# Shaping a minibinder against PAI 1

The binder covers a mixed surface on protease synthase and sporulation negative regulatory protein PAI 1, from Bacillota. Strands, helices and loops all contribute, setting aromatic and aliphatic side chains among charged ones.

Target sequence: MNGSSFLVHEMDYTGGTVTEDIQLRNYKASDYPEYKKLYEDSFSEMRDSLGLPRECCKSYDELASLSDSIFILEENSCILGSVAIYGNEIDDLLVAEGYRNNGYGRRLLRYAVEYLQKRNAERIFLHAADVNEKAVAMYLRNGFVITYSEKMR

The 92-residue minibinder meets this surface mainly through its first strand and first helix.

Starting sequence: MDESEEYELNVEGYRFTLRPDEGEAVVRDREGNTLRLRLRPERVEHNGVPSIRFIVEVGGREVEAIIPVNANALDLYKLIKRFFTAILEAIR

Modelled complex:
Amino acid sequence: MNGSSFLVHEMDYTGGTVTEDIQLRNYKASDYPEYKKLYEDSFSEMRDSLGLPRECCKSYDELASLSDSIFILEENSCILGSVAIYGNEIDDLLVAEGYRNNGYGRRLLRYAVEYLQKRNAERIFLHAADVNEKAVAMYLRNGFVITYSEKMR
Amino acid sequence: MDESEEYELNVEGYRFTLRPDEGEAVVRDREGNTLRLRLRPERVEHNGVPSIRFIVEVGGREVEAIIPVNANALDLYKLIKRFFTAILEAIR
């Protein structure tokens, strides 16, 4: 952290019914090496150039225990992205570096919204740091609205 | 991030501030009443990742969090919020 304050937005889905046709499977423990790389690549781009340790990914055992909540986009035996759903909250939306800006983030987000809608979730929400401008913009374009913001300093 | 970095966040209407250089965590309610708790930061390695271990003493109990030095903004927020929520529960 660079010592500056930032805002965390809580954002709620207020859009219509979503249908998304991509096929996701749940995480499995054997995914750990590839998922760890995906997670750390997604957060370490700002810090890789400094030679610092990679961003902390959850442990093997912790991820295994969350398998039913983690959804994997896989093509040709490669993980292209993932999204987690914890209760009614969407989290850890990740897209592999070579596949970013091809609409996969939007599709993963829409999958999660549809998943929760089919389960009659009374609320579908997520959090986003304001400094992650691309993510916030994508959420706004896809039916999410900011309902609460909290300053972290 | 390092073990001297300050953090401030509102949790359940209370303002929490970590002041590592002063060795204190400060909890302020909406009326301005202030509780000062002993804070100990410690540089550690957790699962191979350089981290800061924060310990706050509440009524003879210890509440701790381990935060990676290179945590991204959202993960940092979630970890700090969880830590402050645990401190608040220990106060009650």
């Amino acid at each position: 952290m660079n010592g500056s304050s930032f805002l965390v937005h809580e954002m709620d889905y207020t859009g219509g019914t979503v249908t998304e046709d991509i096929q996701l499977r749940n995480y499995k423990a054997s995914d750990y090496p590839e998922y760890k790389k995906l997670y750390e690549d997604s957060f370490s781009e700002m810090r890789d150039s400094l030679g610092l340790p990679r961003e902390c990914c959850k442990s093997y055992d912790e991820l295994a225990s969350l398998s039913d909540s983690i959804f994997i986009l896989e093509e040709n035996s490669c993980i292209l992205g993932s999204v987690a759903i914890y209760g009614n909250e969407i989290d850890d939306l990740l897209v592999a570096e070579g596949y970013r800006n091809n609409g996969y983030g939007r599709r993963l987000l829409r999958y999660a919204v549809e998943y929760l809608q089919k389960r009659n979730a009374e609320r579908i929400f997520l959090h986003a740091a304001d400094v992650n401008e691309k993510a916030v913009a994508m959420y706004l374009r896809n039916g999410f609205v900011i309902t609460y913001s909290e300053k972290m300093r | 991030m390092d073990e001297s970095e300050e953090y401030e966040l509102n949790v359940e209407g209370y303002r929490f501030t970590l002041r590592p250089d002063e060795g204190e965590a400060v909890v302020r309610d909406r009326e301005g009443n202030t509780l000062r708790l002993r804070l100990r930061p410690e540089r550690v390695e957790h699962n191979g990742v350089p981290s800061i271990r924060f310990i706050v003493e509440v009524g003879g109990r210890e509440v701790e969090a381990i935060i990676p030095v290179n945590a991204n903004a959202l993960d940092l927020y979630k970890l700090i919020k969880r830590f402050f929520t645990a401190i608040l529960e220990a106060i009650r």

All structures and outcomes here are computed, and none has been checked by experiment.

## Mutant 1

Binder glutamate 8 changes to tryptophan and asparagine 72 to phenylalanine. Glu8, in the first strand, holds target Arg153 through a backbone hydrogen bond and a salt bridge, while loop residue Asn72 grazes target Phe43.

Predicted affinity is about the same, and neither replacement is kept. The binder shifts: Phe72 rests against target Ser4, Phe6 and Val131, while Trp8 gives up the links to Arg153. Gains and losses across the interface appear to cancel.

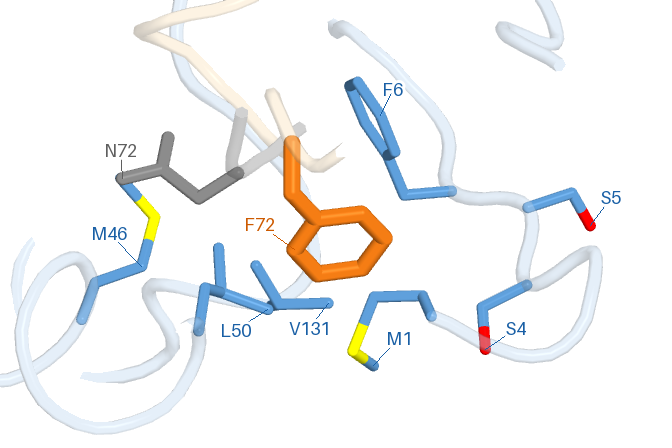
Asparagine 72 (gray, overlaid on the new pose) to phenylalanine (orange), with target residues including Ser4, Phe6 and Val131 in blue. Throughout, dashed lines are the polar contacts of just the one model drawn; only those that persist from model to model count as bonds in the text.

## Mutant 2

In the first strand, asparagine 10 changes to lysine. The backbone of Asn10 hydrogen-bonds to target Glu150.

Computed binding holds level, so the starting design stays. Lys10 makes the same bond, as expected of a contact through the main chain.

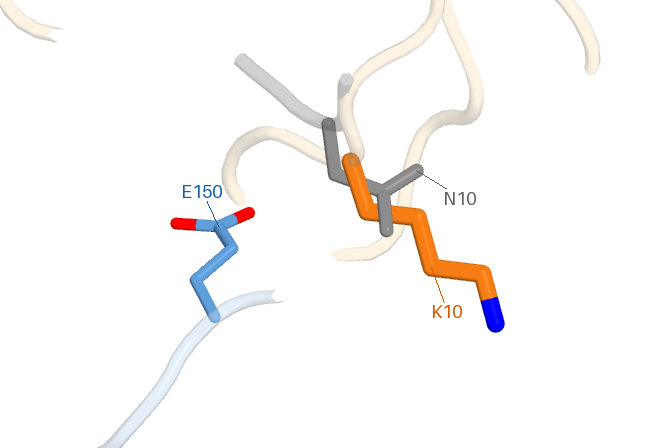
Asparagine 10 to lysine, beside target Glu150.

## Mutant 3

Glutamate 8, the partner of target Arg153, changes to proline, and alanine 25 to valine. Ala25, in the third strand, has no lasting target contact.

The mutant ranks far worse and cannot be placed reliably on the target. Proline lacks an amide hydrogen and may distort the strand, although Val25 could also contribute.

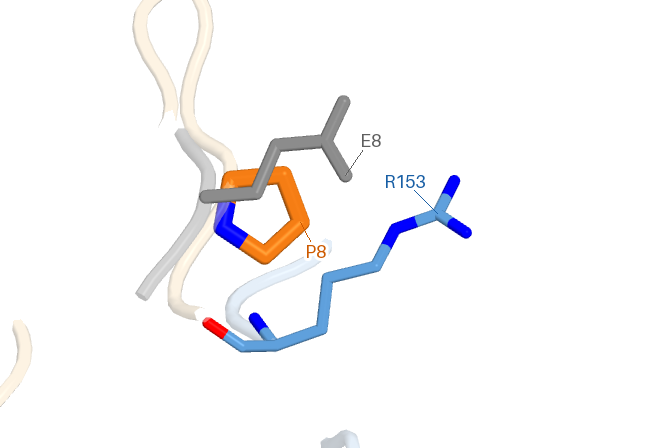
Glutamate 8 to proline, overlaid on the earlier pose near target Arg153.

## Mutant 4

Leucine 9 changes to isoleucine and leucine 76 to phenylalanine. From the first strand and first helix respectively, both lie against target Met152, and Leu9 also meets target Glu150.

The modelled interaction gets weaker, and the binding arrangement becomes uncertain. Both side chains remain hydrophobic, so the shape of either may be at fault.

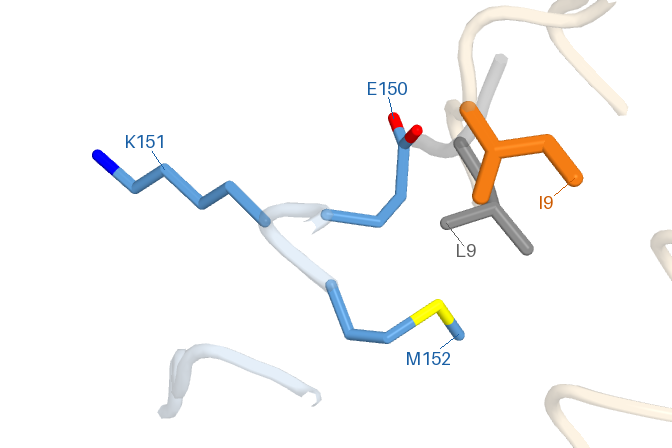
Leucine 9 to isoleucine, with target Glu150, Lys151 and Met152.

## Mutant 5

Alanine 65 and alanine 73 each change to valine. Ala65, in the sixth strand, makes no persistent target contact, whereas helix residue Ala73 touches target Phe6.

The prediction is essentially unchanged, and the pair is dropped. Val73 reaches target Met46 as well as Phe6, but binder Ile80 loses target Met152, perhaps offsetting the gain.

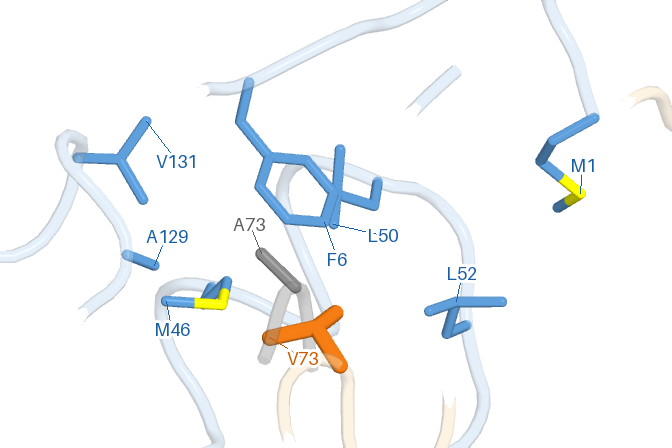
Alanine 73 to valine, among target residues including Phe6, Met46 and Leu50.

## Mutant 6

Lysine 78 changes to serine. From the first helix, Lys78 forms a salt bridge with target Asp91.

Predicted affinity decreases, and no dependable pose emerges. Serine is short and neutral, so the missing charge pair is the likely cause.

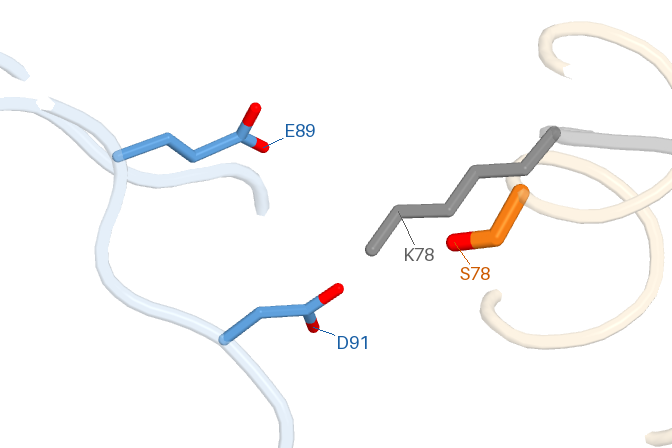
Lysine 78 to serine, with target Glu89 and Asp91.

## Mutant 7

A helical turn further on, lysine 81 changes to tryptophan. Lys81 only brushes target Glu150.

This mutant comes out behind in the prediction, with its placement in doubt. So faint a contact explains little, though a bulky neutral ring may suit the acidic neighbor less than lysine does.

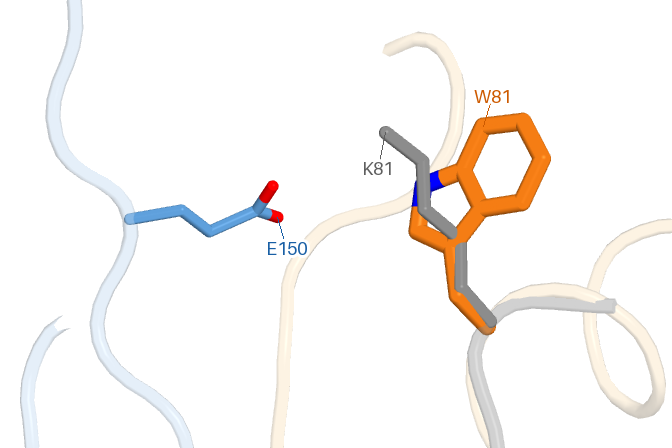
Lysine 81 to tryptophan, overlaid on the earlier pose near target Glu150.

## Mutant 8

Alanine 73, which touches target Phe6, changes to valine on its own.

Computed binding goes up, making this the best design so far. Val73 contacts target Phe6 and Met46, probably filling hydrophobic space that alanine leaves open. The comparison suggests that Val65 masks this benefit in mutant 5.

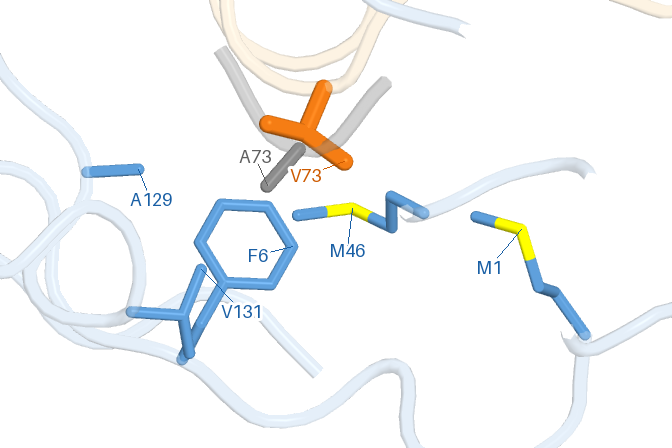
Alanine 73 to valine, with target Phe6, Met46, Ala129 and Val131.

## Mutant 9

Asparagine 47 and lysine 81 each change to tyrosine. In the best design so far, loop residue Asn47 skims target Ser59, and Lys81 forms a salt bridge with target Glu150.

The modelled interaction gets much weaker and has no well-defined geometry. As in mutant 7, an aromatic ring displaces the charge at position 81, a plausible cause that cannot be separated from the effect of Tyr47.

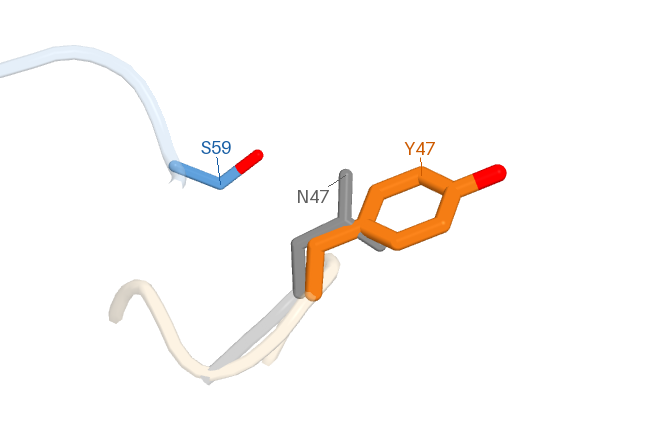
Asparagine 47 to tyrosine, overlaid on the earlier pose near target Ser59.

## Mutant 10

Asparagine 72 changes to aspartate. Just before the helix, Asn72 now hydrogen-bonds to target Tyr39 and leans on target Phe43.

The replacement ranks worse. Asp72 makes a backbone hydrogen bond to target Glu55, but its charge sits near that carboxylate, as does the charge of binder Asp75. Repulsion probably outweighs the new bond.

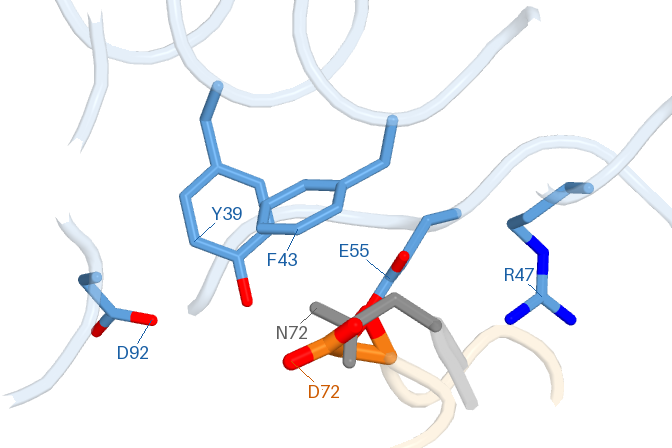
Asparagine 72 to aspartate, with target Tyr39, Phe43 and Glu55.

## Mutant 11

Leucine 74 changes to tyrosine. This helix residue nestles against target Val8, His127, Ala128 and Ala129.

Predicted affinity decreases sharply, leaving no trustworthy pose. The hollow that accepts leucine may be too tight for a long, rigid ring with a polar tip.

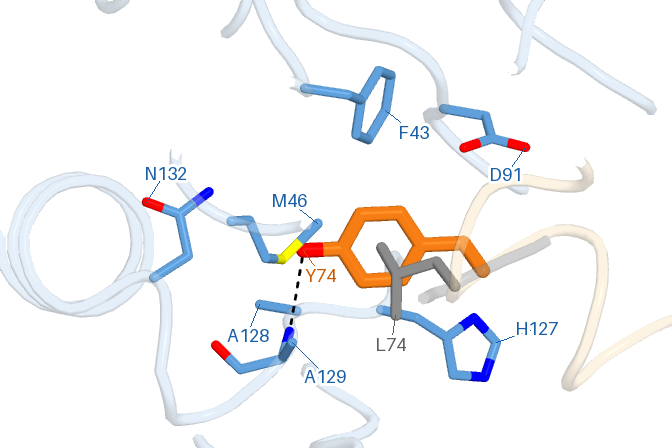
Leucine 74 to tyrosine, among target residues including His127, Ala128 and Ala129.

## Mutant 12

Valine 49 changes to arginine and tyrosine 77 to phenylalanine. Val49, in the fifth strand, has no stable target contact. Helix residue Tyr77 covers target Val8, Glu150 and Met152 and hydrogen-bonds to Glu150.

The pair comes out ahead in the prediction and is carried forward. Arg49 lies along target Lys58 and Ser59 and forms a salt bridge with target Glu62. Phe77 keeps the packing but loses the hydrogen bond. The wider interface may explain the gain, though this mutant alone cannot apportion credit.

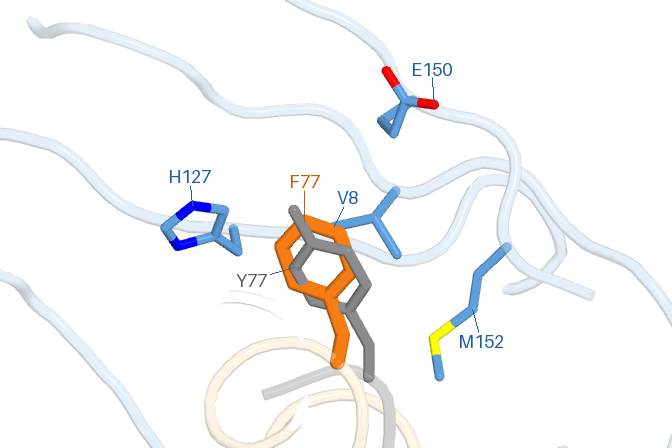
Tyrosine 77 to phenylalanine, with target Val8, Glu150 and Met152.

## Mutant 13

Phenylalanine 77 changes to aspartate and lysine 78 to leucine. Phe77 covers target Val8, Glu150 and Met152, while Lys78 pairs with target Glu89 and Asp91 and touches target His127.

Computed binding goes down steeply, and the binder finds no convincing position. Losing a ring and a positive charge while adding an acid probably suits this acidic surface poorly.

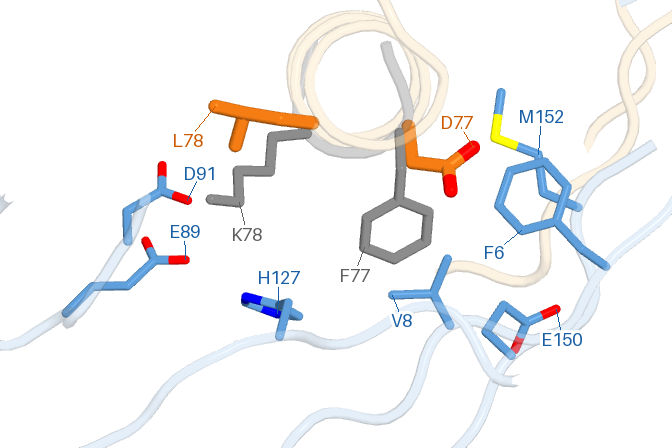
Phenylalanine 77 to aspartate and lysine 78 to leucine, overlaid on the earlier pose with target Glu89, Asp91, Glu150 and Met152.

## Mutant 14

Lysine 78 alone changes to leucine, at the position facing target Glu89, Asp91 and His127.

The mutant ranks far worse than the best design so far. Leu78 still touches His127 but cannot form salt bridges. Together with the serine in mutant 6, this points to charge as the main contribution of Lys78.

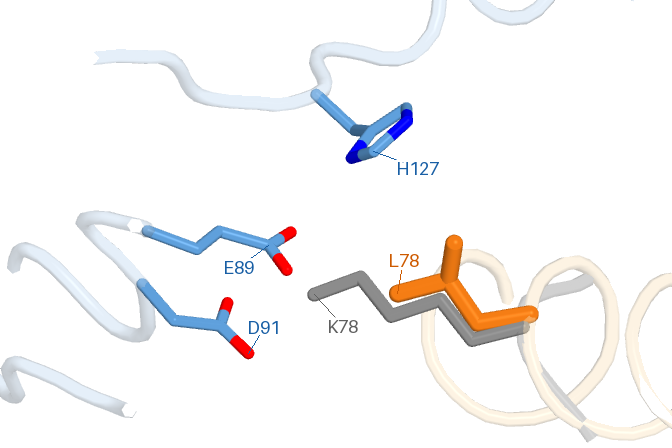
Lysine 78 to leucine, with target Glu89, Asp91 and His127.

## Mutant 15

Phenylalanine 77, lying over target Val8, Glu150 and Met152, changes back to tyrosine.

The modelled interaction gets stronger, and Tyr77 is kept. Its packing partners are unchanged, so the reason is unclear. Elsewhere, binder Lys81 gains a salt bridge with target Glu150, and Arg49 trades target Glu62 for a hydrogen bond to the backbone of target Cys56. This design differs from mutant 8 only by Arg49, which isolates that arginine's predicted benefit.

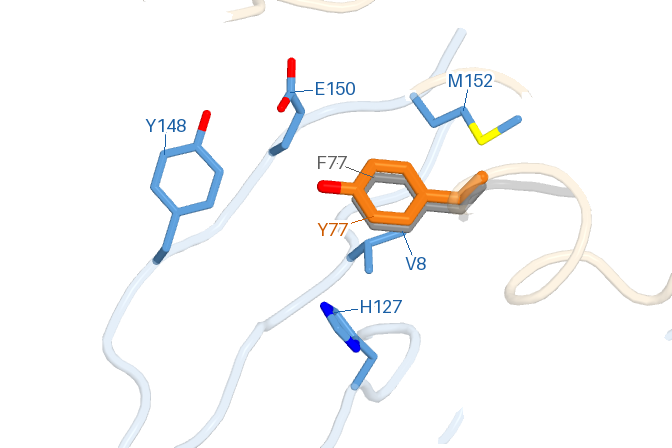
Phenylalanine 77 to tyrosine, with target Val8, Tyr148, Glu150 and Met152.

## Mutant 16

Glutamate 3 changes to leucine and leucine 76 to glutamate. Loop residue Glu3 has no regular partner on the target, while Leu76 rests on target Met152.

Predicted affinity increases greatly, and both replacements are kept. Glu76 retains the Met152 contact and adds a salt bridge with target Arg153, while binder Arg49 regains target Glu62. Leu3 makes no lasting contact, so Glu76 is the likelier contributor, although neither is tested alone.

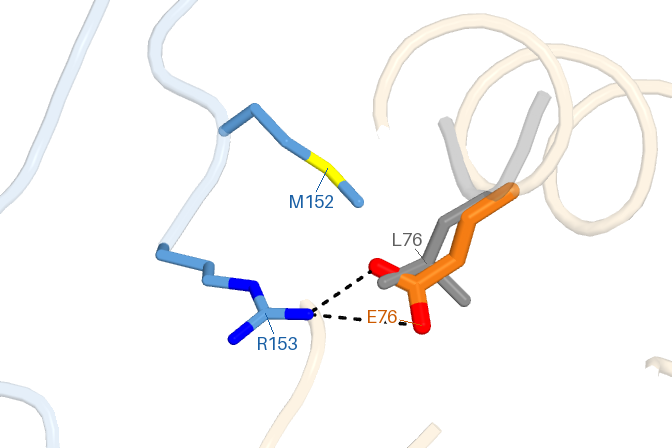
Leucine 76 to glutamate, with target Met152 and Arg153.

## What the target wants from a binder

Mutant 16 is the best design overall and ranks far better than the start, from which it differs by Leu3, Arg49, Val73 and Glu76.

Final sequence: MDLSEEYELNVEGYRFTLRPDEGEAVVRDREGNTLRLRLRPERVEHNGRPSIRFIVEVGGREVEAIIPVNANVLDEYKLIKRFFTAILEAIR

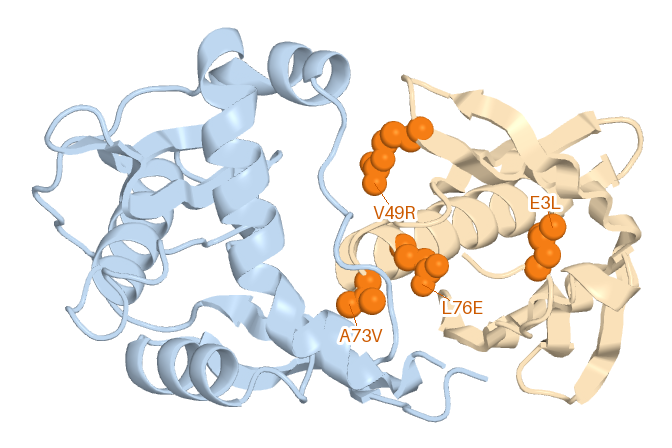
The final complex, with the target pale blue, the binder pale orange and side chains that differ from the start as orange spheres.

The predictions favor an interface carried by the binder's first helix. Its center needs well-fitted packing: valine at 73 against target Phe6, leucine at 74 against target Val8 and His127, and tyrosine at 77 over target Glu150 and Met152.

Around that center, they favor complementary charges. Binder Lys78 pairs with target Glu89 and Asp91, Lys81 with target Glu150, Arg49 with target Glu62, and Glu76 with target Arg153. Binder Asn10 and Asn72 add hydrogen bonds.

The predictions argue against removing the binder's positive charge at 78, or placing tyrosine at 74, aspartate at 72 or a large aromatic ring at 81. Proline at 8 and aspartate at 77 also look unfavorable, though each appears only alongside another replacement.